Mutations in a nanobody designed against an MmcQ-like protein

The target was an MmcQ-like protein, and the site on it combined several strands, their neighbouring loops and a short stretch of helix.

Target sequence: MPDAEDVRRIALSLPDTTEKVAWSMPTFRVAGKMFATLPEDETSIAVRCPKEERDELALAEPEKFWIAGHEAQFAWVRVRLAALEDEGELRDILADSWRQAAPPRLLEAHPRLGLPPEEARSGRSPRP

Starting nanobody: EVQLVESGGGLVQPGGSLRLSCAASGSTISDYSTAWYRQAPGKGRELVAGILDEDFILYADSVKGRFTISRDNAKNTLYLQMNSLRPEDTAVYYCAFEPNDDDSPEDYKYWGQGTLVTVSS

The two are predicted to dock like this:
């Protein structure tokens, strides 16, 4: 099962990604824009996720995804690390969030990063 | 020079409400992660609520469901709506701005002078 060290290692492996501690909480940023956090208790992360998709995820897999009530107005979802199968799943979640925050130049340089395997197709909208 | 001025503190009965304001000058609020802290007598300063990068909000467990942080970029002002106040919320409340810029030192913050909130029966 993935842990906080896996989160840090995988997030920092993404292009142009840095870590900045804000309010005693690690935040991970691509070109300065935040796409993931690692809360102090280190049992979960928050990542960017379009509101409709996060609502569907939280309904379908509530043991893995939930919405903090105060975050409902913004496009973020909480992910319980202990509920993840492996670091591959964690990587997919972090890379998808990275894609939502990355500037156009990085998306052009890494056109498949953060997209589902084999189901990412030319000319289709990236996963929201 | 960044200047932060808090207002809206006062004396209120348990169960009452107050709205704190933090007016910023010398800065553009959207360039900062912004937060409210409080310090009760004899205790350390603790985070109450924060807005990171415009769109990530965090609350201390003790205030979740009762307090709401918000900001108005056009007025360059950070707010804290405090409902269902309890005696343990008594403290001096401070607003704090930390630059979002990656080149800024971690934990570097601009602070206001504070506004006193007293909750007593």
């Amino acid at each position: 099962m993935p842990d906080a060290e896996d989160v840090r290692r995988i997030a920092l492996s993404l292009p142009d990604t840095t870590e900045k501690v804000a309010w005693s909480m690690p935040t991970f940023r691509v070109a300065g824009k935040m796409f993931a956090t690692l809360p102090e208790d280190e049992t979960s992360i928050a990542v960017r996720c379009p509101k409709e998709e996060r609502d569907e995820l939280a309904l379908a897999e509530p043991e893995k995804f939930w919405i903090a009530g105060h975050e409902a107005q913004f496009a973020w979802v909480r992910v319980r690390l202990a509920a993840l199968e492996d670091e591959g799943e964690l990587r997919d979640i972090l890379a998808d969030s990275w894609r939502q925050a990355a500037p156009p130049r990085l998306l052009e340089a890494h056109p498949r990063l953060g997209l589902p395997p084999e189901e990412a197709r030319s000319g289709r909208s990236p996963r929201p | 020079e960044v200047q932060l001025v808090e207002s809206g503190g006062g004396l209120v009965q348990p169960g009452g409400s107050l709205r704190l304001s933090c007016a910023a000058s010398g800065s553009t609020i959207s360039d900062y992660s912004t937060a409210w802290y409080r310090q009760a007598p004899g205790k350390g300063r603790e985070l109450v609520a924060g807005i990171l990068d415009e769109d990530f909000i965090l609350y201390a467990d003790s205030v979740k469901g009762r307090f709401t942080i918000s900001r108005d970029n056009a007025k360059n002002t950070l707010y804290l709506q405090m409902n269902s106040l309890r005696p343990e919320d008594t403290a001096v409340y401070y607003c704090a701005f930390e630059p979002n810029d990656d080149d800024s030192p971690e934990d570097y913050k601009y602070w206001g002078q504070g506004t006193l909130v007293t909750v007593s029966s």

Structures and outcomes alike came from computation, and no binding was measured. Residues were numbered sequentially along each chain, not by an antibody scheme. Each design was made from, and compared with, the best one so far, called the reference.

In the starting model, target Trp23 lay against binder Ser33 and Ala35 of CDR1, framework Tyr37 and Leu47, Leu52 of CDR2, and Glu98 and Lys109 of CDR3. Binder Phe56 covered a largely nonpolar patch around target Met25, Met34 and Trp76, while binder Asp53 and Asp55 formed salt bridges with target Arg29 and Arg48, respectively.

Design 1, L52F/E98M, scored far below the starting nanobody. Binder Leu52 had rested against target Ala22, Trp23 and Met34, with Glu98 beside the same tryptophan. A phenyl ring may have been too bulky there, but the variant could not be placed reliably, and the two mutations were not separated.

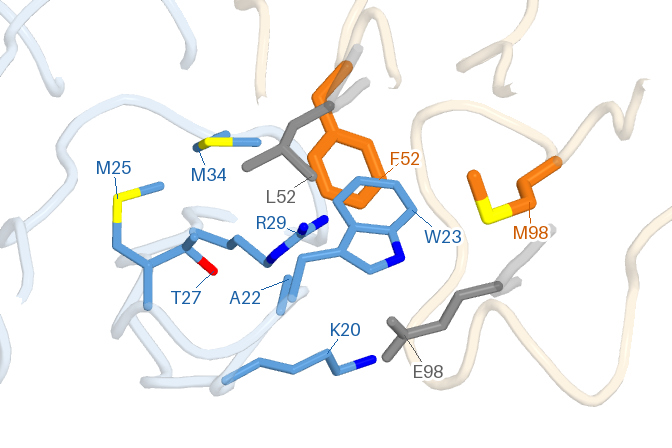
L52F/E98M near target Ala22, Trp23 and Met34, with old side chains in gray, new ones in orange and target residues in blue. Only one of the repeated predictions is pictured each time, with dashes for its possible hydrogen bonds; only those that persist from model to model count as bonds in the text.

Design 2 carried D53G/Y59S/S104K and was predicted to be deleterious. In CDR2, it removed the carboxylate that had paired with target Arg29 and the ring that had leaned on target His70. Binder Ser104, in CDR3, had made no consistent contact. Losing the two CDR2 side chains was a plausible cost, though the new binding geometry was uncertain.

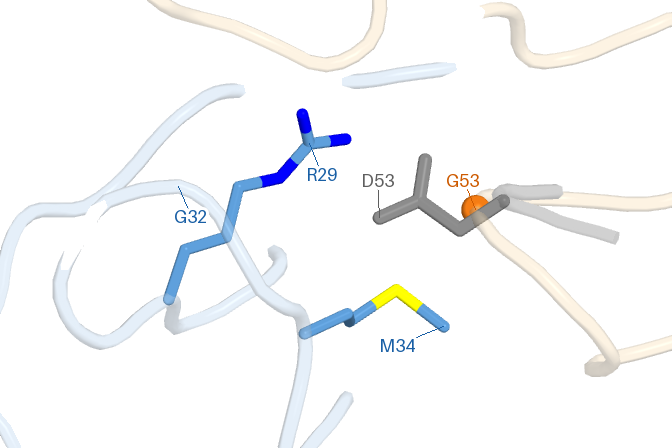
D53G with target Arg29, Gly32 and Met34.

In design 3, E98G/E106F was expected to hurt. Glycine left no side chain where binder Glu98 had met target Trp23, and may have loosened CDR3. Glu106, in the same loop, had lacked a regular partner. No dependable pose emerged to show what the phenylalanine did.

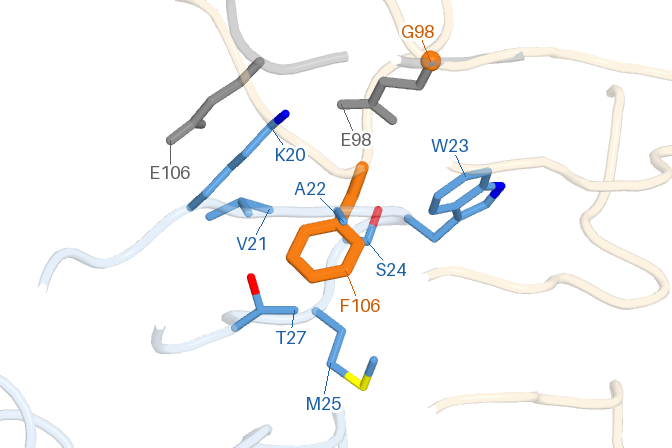
E98G/E106F laid onto the earlier design's pose, near target Lys20, Val21 and Trp23.

With E98Q/Y108L, design 4, the modelled interface improved. Binder Gln98 kept the contact with target Trp23, added one with Ala22 and hydrogen bonded to the Val21 backbone. An amide can donate a hydrogen bond and is cheaper to bury than a carboxylate, which probably suited this spot. Position 108 of CDR3 had no lasting contact before or after, though an indirect effect remained possible. Elsewhere, binder Thr34 gained a backbone hydrogen bond to target Trp23, binder Asp102 bonded to the target Gly32 backbone, and binder Asp53 switched from target Arg29 to Arg48. This design became the reference.

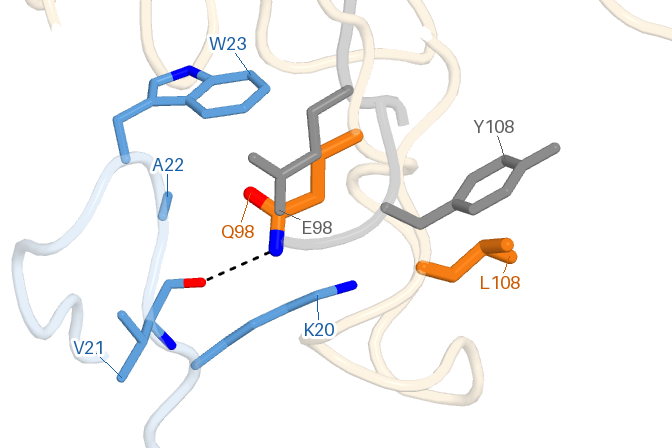
E98Q/Y108L with target Val21, Ala22 and Trp23.

Design 5, L52G/D53Y/Y59M, was expected to reduce affinity sharply. Binder Leu52 had filled space among target Ala22, Trp23, Met25 and Met34, which glycine could not do. Tyrosine at 53 gave up the charge that had paired with target Arg48, and methionine at 59 replaced the ring against target His70. Any of these CDR2 losses could have mattered, and the complex was too uncertain to tell.

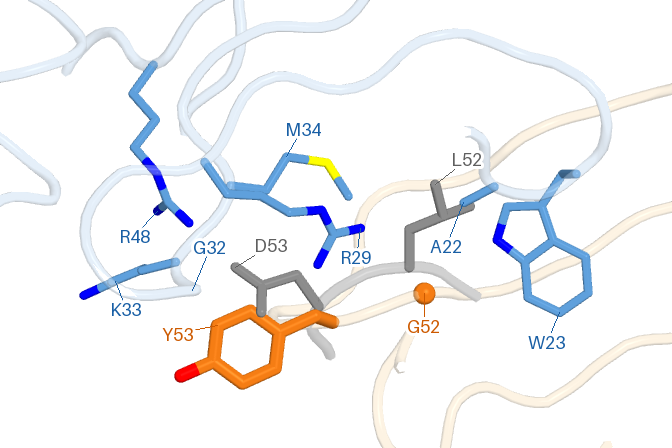
L52G/D53Y beside target Trp23, Met34 and Arg48.

Design 6 introduced S33A/T34A/E106Y and scored below the reference. Binder Glu106 had by now settled against target Lys20 and Val21, bonding to the latter's backbone. The variant docked differently, with Tyr106 lying across the target's Met25 and Met34 patch and hydrogen bonding to Trp23, His70, Glu71 and Arg78. In CDR1, Ala33 still met target Trp23, but Ala34 only grazed it and lacked the earlier backbone bond. A well-connected tyrosine evidently did not make a better complex overall.

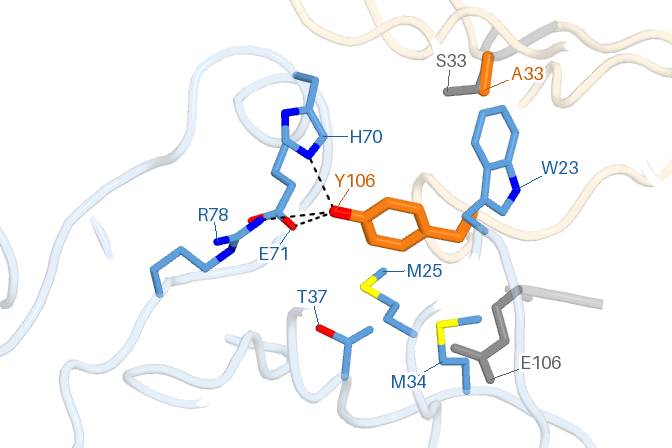
S33A/E106Y near target Trp23, His70, Glu71 and Arg78, with the old binder laid onto the new pose.

Under S33R/F97K/D101W, design 7, the modelled interface deteriorated severely, and the pose again shifted. Binder Arg33 only brushed target Trp23, where serine had fitted closely, and Lys97 lost the phenylalanine's faint contact with it. In CDR3, Asp101 had made a backbone bond to target Lys20, whereas Trp101 lay against His70. Two long, positive side chains may have disrupted the pocket around the target tryptophan.

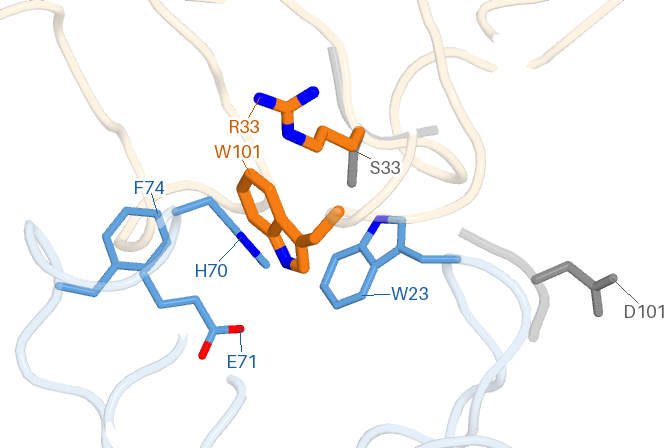
S33R/D101W near target Trp23 and His70, with the old binder superimposed on the new pose.

Design 8, T34A/E106Y, was predicted to be strongly deleterious. It altered the binder residues bonded to target Trp23 and Val21, as design 6 had, but kept Ser33 and yielded no trustworthy pose. The comparison suggested that S33A had not caused the earlier decline and may have softened it.

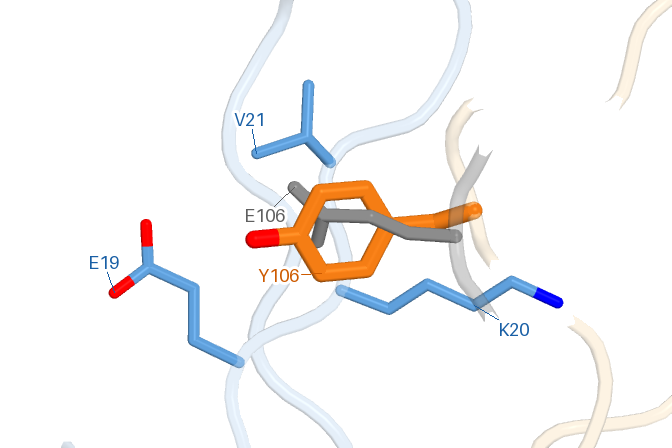
E106Y beside target Glu19, Lys20 and Val21.

Y59T/E106F, design 9, scored far below the reference. Threonine offered target His70 less surface than binder Tyr59 had, and a phenylalanine side chain at 106 could not hydrogen bond to target Val21. The new contacts could not be established. Every design with a ring at 106 had fared poorly, though always alongside other mutations.

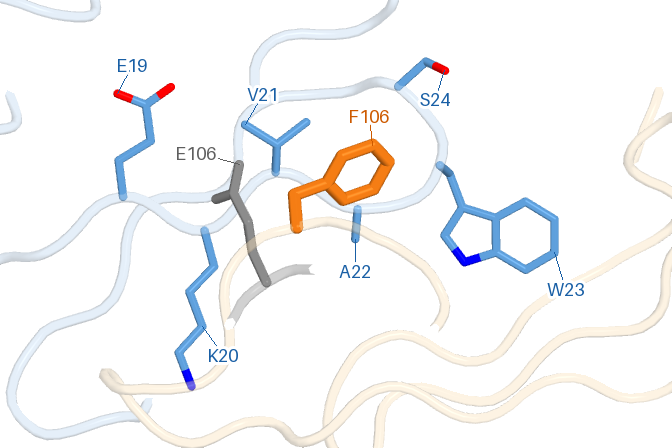
E106F with target Lys20, Val21 and Trp23.

Design 10 combined D55Y/F97N and was expected to hurt considerably. Binder Asp55, in CDR2, had paired with target Arg48, lain against Phe74 and made a backbone bond to Trp76, while binder Phe97 had hardly reached the target. Removing the acid was a likely cost, although Phe97 may also have supported CDR3. The prediction settled on no clear arrangement.

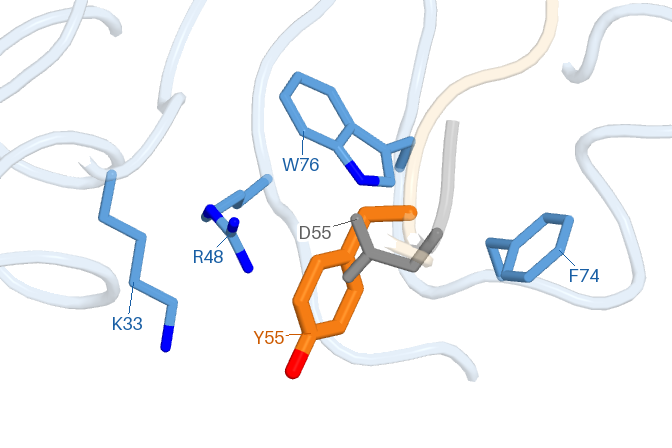
D55Y among target Arg48, Phe74 and Trp76.

For design 11, E54R/N100H, the modelled interface deteriorated. Both binder positions were peripheral: residue 54 skimmed target Phe74 before and after, and His100 kept only Arg29 of the asparagine's light contacts with target Lys20, Arg29 and Gly32. The effect seemed indirect, since binder Thr34 lost its bond to target Trp23, binder Ala96 its contact with that residue, and binder Gln98 its bond to target Val21.

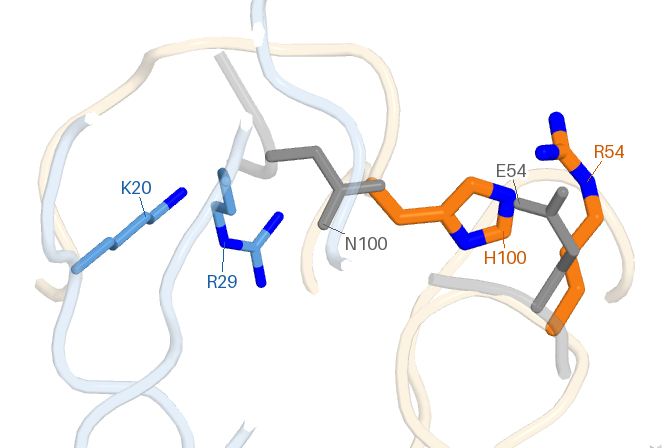
E54R/N100H with target Lys20 and Arg29.

Design 12, T34V/L58N/D101N, was expected to reduce affinity. Binder Val34 preserved the backbone bond to target Trp23. Asn58 stayed against target Met25, placing a polar amide where leucine had probably been a better match for methionine. Asn101 lost the backbone bond to target Lys20 and only grazed Gly32. The bond from binder Asp55 to target Trp76 also disappeared, as did the contact of binder Gln98 with target Ala22.

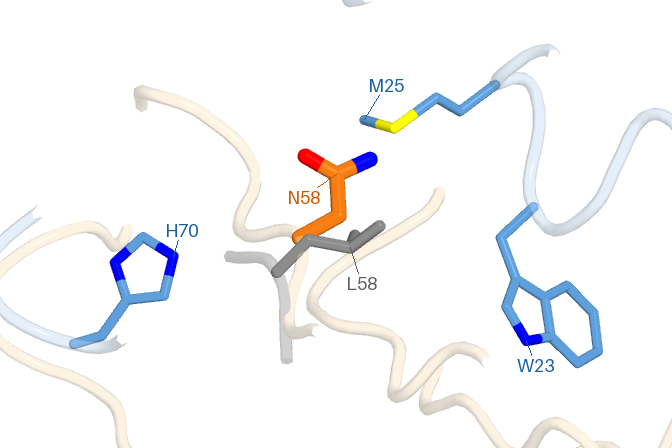
L58N near target Trp23, Met25 and His70.

In design 13, D53A/S104G was predicted to be highly deleterious. An alanine side chain could reproduce neither the salt bridge from binder Asp53 to target Arg48 nor its bond to the Met34 backbone. Binder Ser104 had been only at the edge of target Lys20, so the aspartate seemed the greater loss, though there was no reliable structure to confirm it.

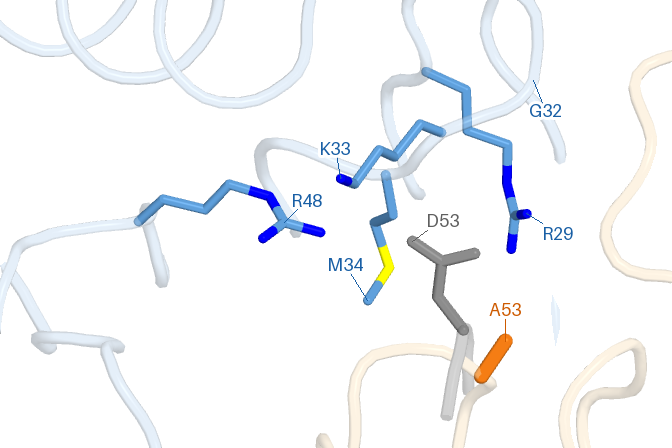
D53A beside target Arg29, Met34 and Arg48.

Design 14 carried D53Y/D102H and scored far below the reference. It replaced binder Asp53 again, together with the CDR3 aspartate that had bonded to target Thr18 and the Gly32 backbone. Its placement was unresolved, but removing two acids probably worsened the match to a surface rich in lysine and arginine.

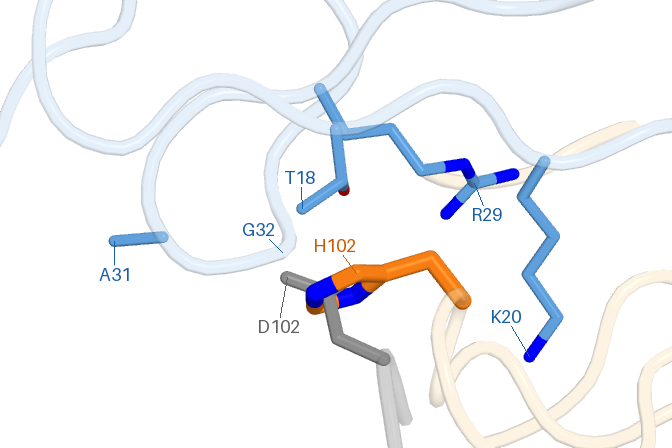
D102H laid onto the earlier design's pose, near target Thr18, Lys20 and Gly32.

Design 15, D102I/E106D/K109I, was expected to enhance affinity. Among these CDR3 residues, the shorter Asp106 kept the bond to the target Val21 backbone and added a salt bridge with Lys20. Ile109 met target Trp23 as lysine had, but without a charge. Ile102 gave up the hydrogen bonds to target Thr18 and Gly32. Binder Ser104 gained a bond to target Lys20, while the backbone bonds from binder Pro99 and Asp101 to that lysine, and from Thr34 to target Trp23, were lost. The new ion pair and the nonpolar neighbour for the tryptophan may have outweighed those losses. All three mutations entered the reference.

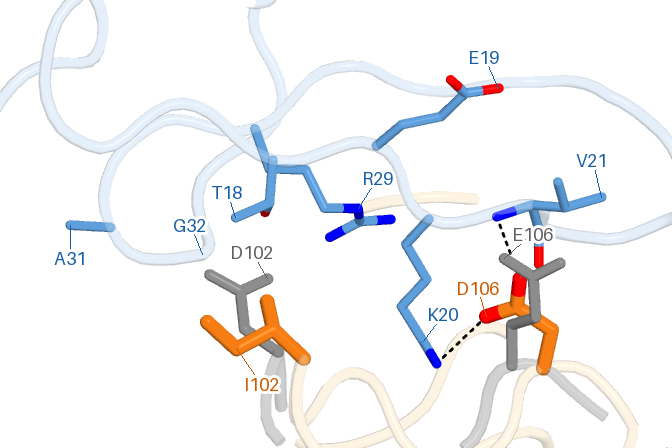
D102I/E106D with target Thr18, Lys20, Val21 and Gly32.

L52I/I102D, design 16, was predicted to be beneficial. Binder Ile52 retained target Ala22, Trp23 and Met34 as neighbours and exchanged Met25 for Thr27. The restored Asp102 bonded again to the target Gly32 backbone. Backbone bonds also formed from binder Thr34 and Ile51 to target Trp23 and from binder Asn100 to target Arg29, although the bond Ser104 had just gained was lost. Isoleucine's branching may have seated CDR2 better, but its share could not be separated from the aspartate's. This design became the reference.

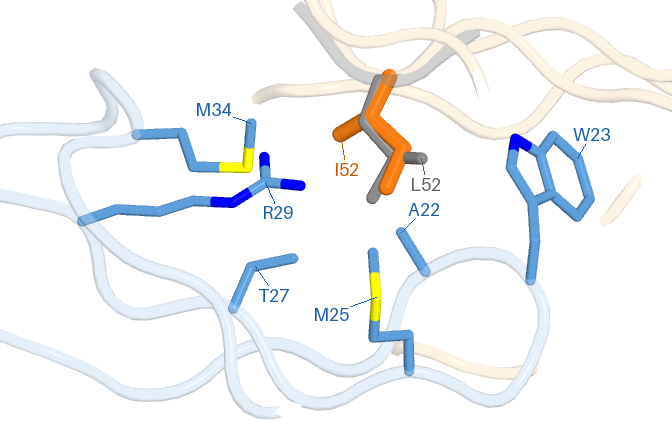
L52I among target Ala22, Trp23, Thr27 and Met34.

Design 17, I52L/L58I/S104V, scored below the reference. Binder Leu52 returned from target Thr27 to Met25, residue 58 shifted from target Trp23 to Met25, and Val104 kept a backbone bond to target Lys20. The backbone bonds of binder Ile51 and Asn100 vanished. They had now come and gone with Ile52, which supported a role for that residue without isolating it.

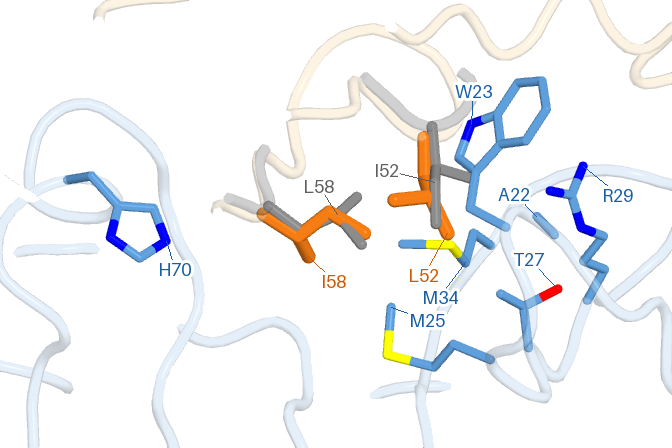
I52L/L58I near target Trp23, Met25 and Thr27.

Design 16 was the best overall, differing from the start by L52I/E98Q/E106D/Y108L/K109I. It scored far above the starting nanobody, and its interface was predicted with moderate confidence.

Final nanobody: EVQLVESGGGLVQPGGSLRLSCAASGSTISDYSTAWYRQAPGKGRELVAGIIDEDFILYADSVKGRFTISRDNAKNTLYLQMNSLRPEDTAVYYCAFQPNDDDSPDDLIYWGQGTLVTVSS

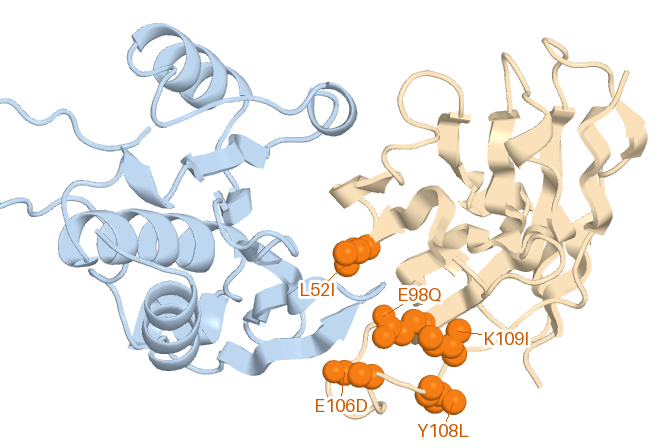
The whole final complex, with the target in pale blue, the binder in pale orange and side chains that differ from the start as orange spheres.

The predictions favored a binder that enclosed target Trp23 with uncharged side chains: small ones at 33 and 35, framework Tyr37 and Leu47, isoleucine at 52 and 109, and a glutamine at 98 that also bonded to the target Val21 backbone. In CDR2, aromatic Phe56 covered the target's methionine patch, though it was never varied, Tyr59 met target His70, and leucine remained preferred at 58. Around this core, the favored residues were short acids: binder Asp53 and Asp55 facing target Arg29 and Arg48, Asp106 facing target Lys20, and Asp102 at the target Gly32 backbone. The predictions disfavored designs that removed the acid at 53 or 55, put glycine or phenylalanine at 52, removed the ring at 59, added a ring at 106, or brought long positive side chains to 33 and 97. Because every design changed several residues, these preferences were inferred from combinations.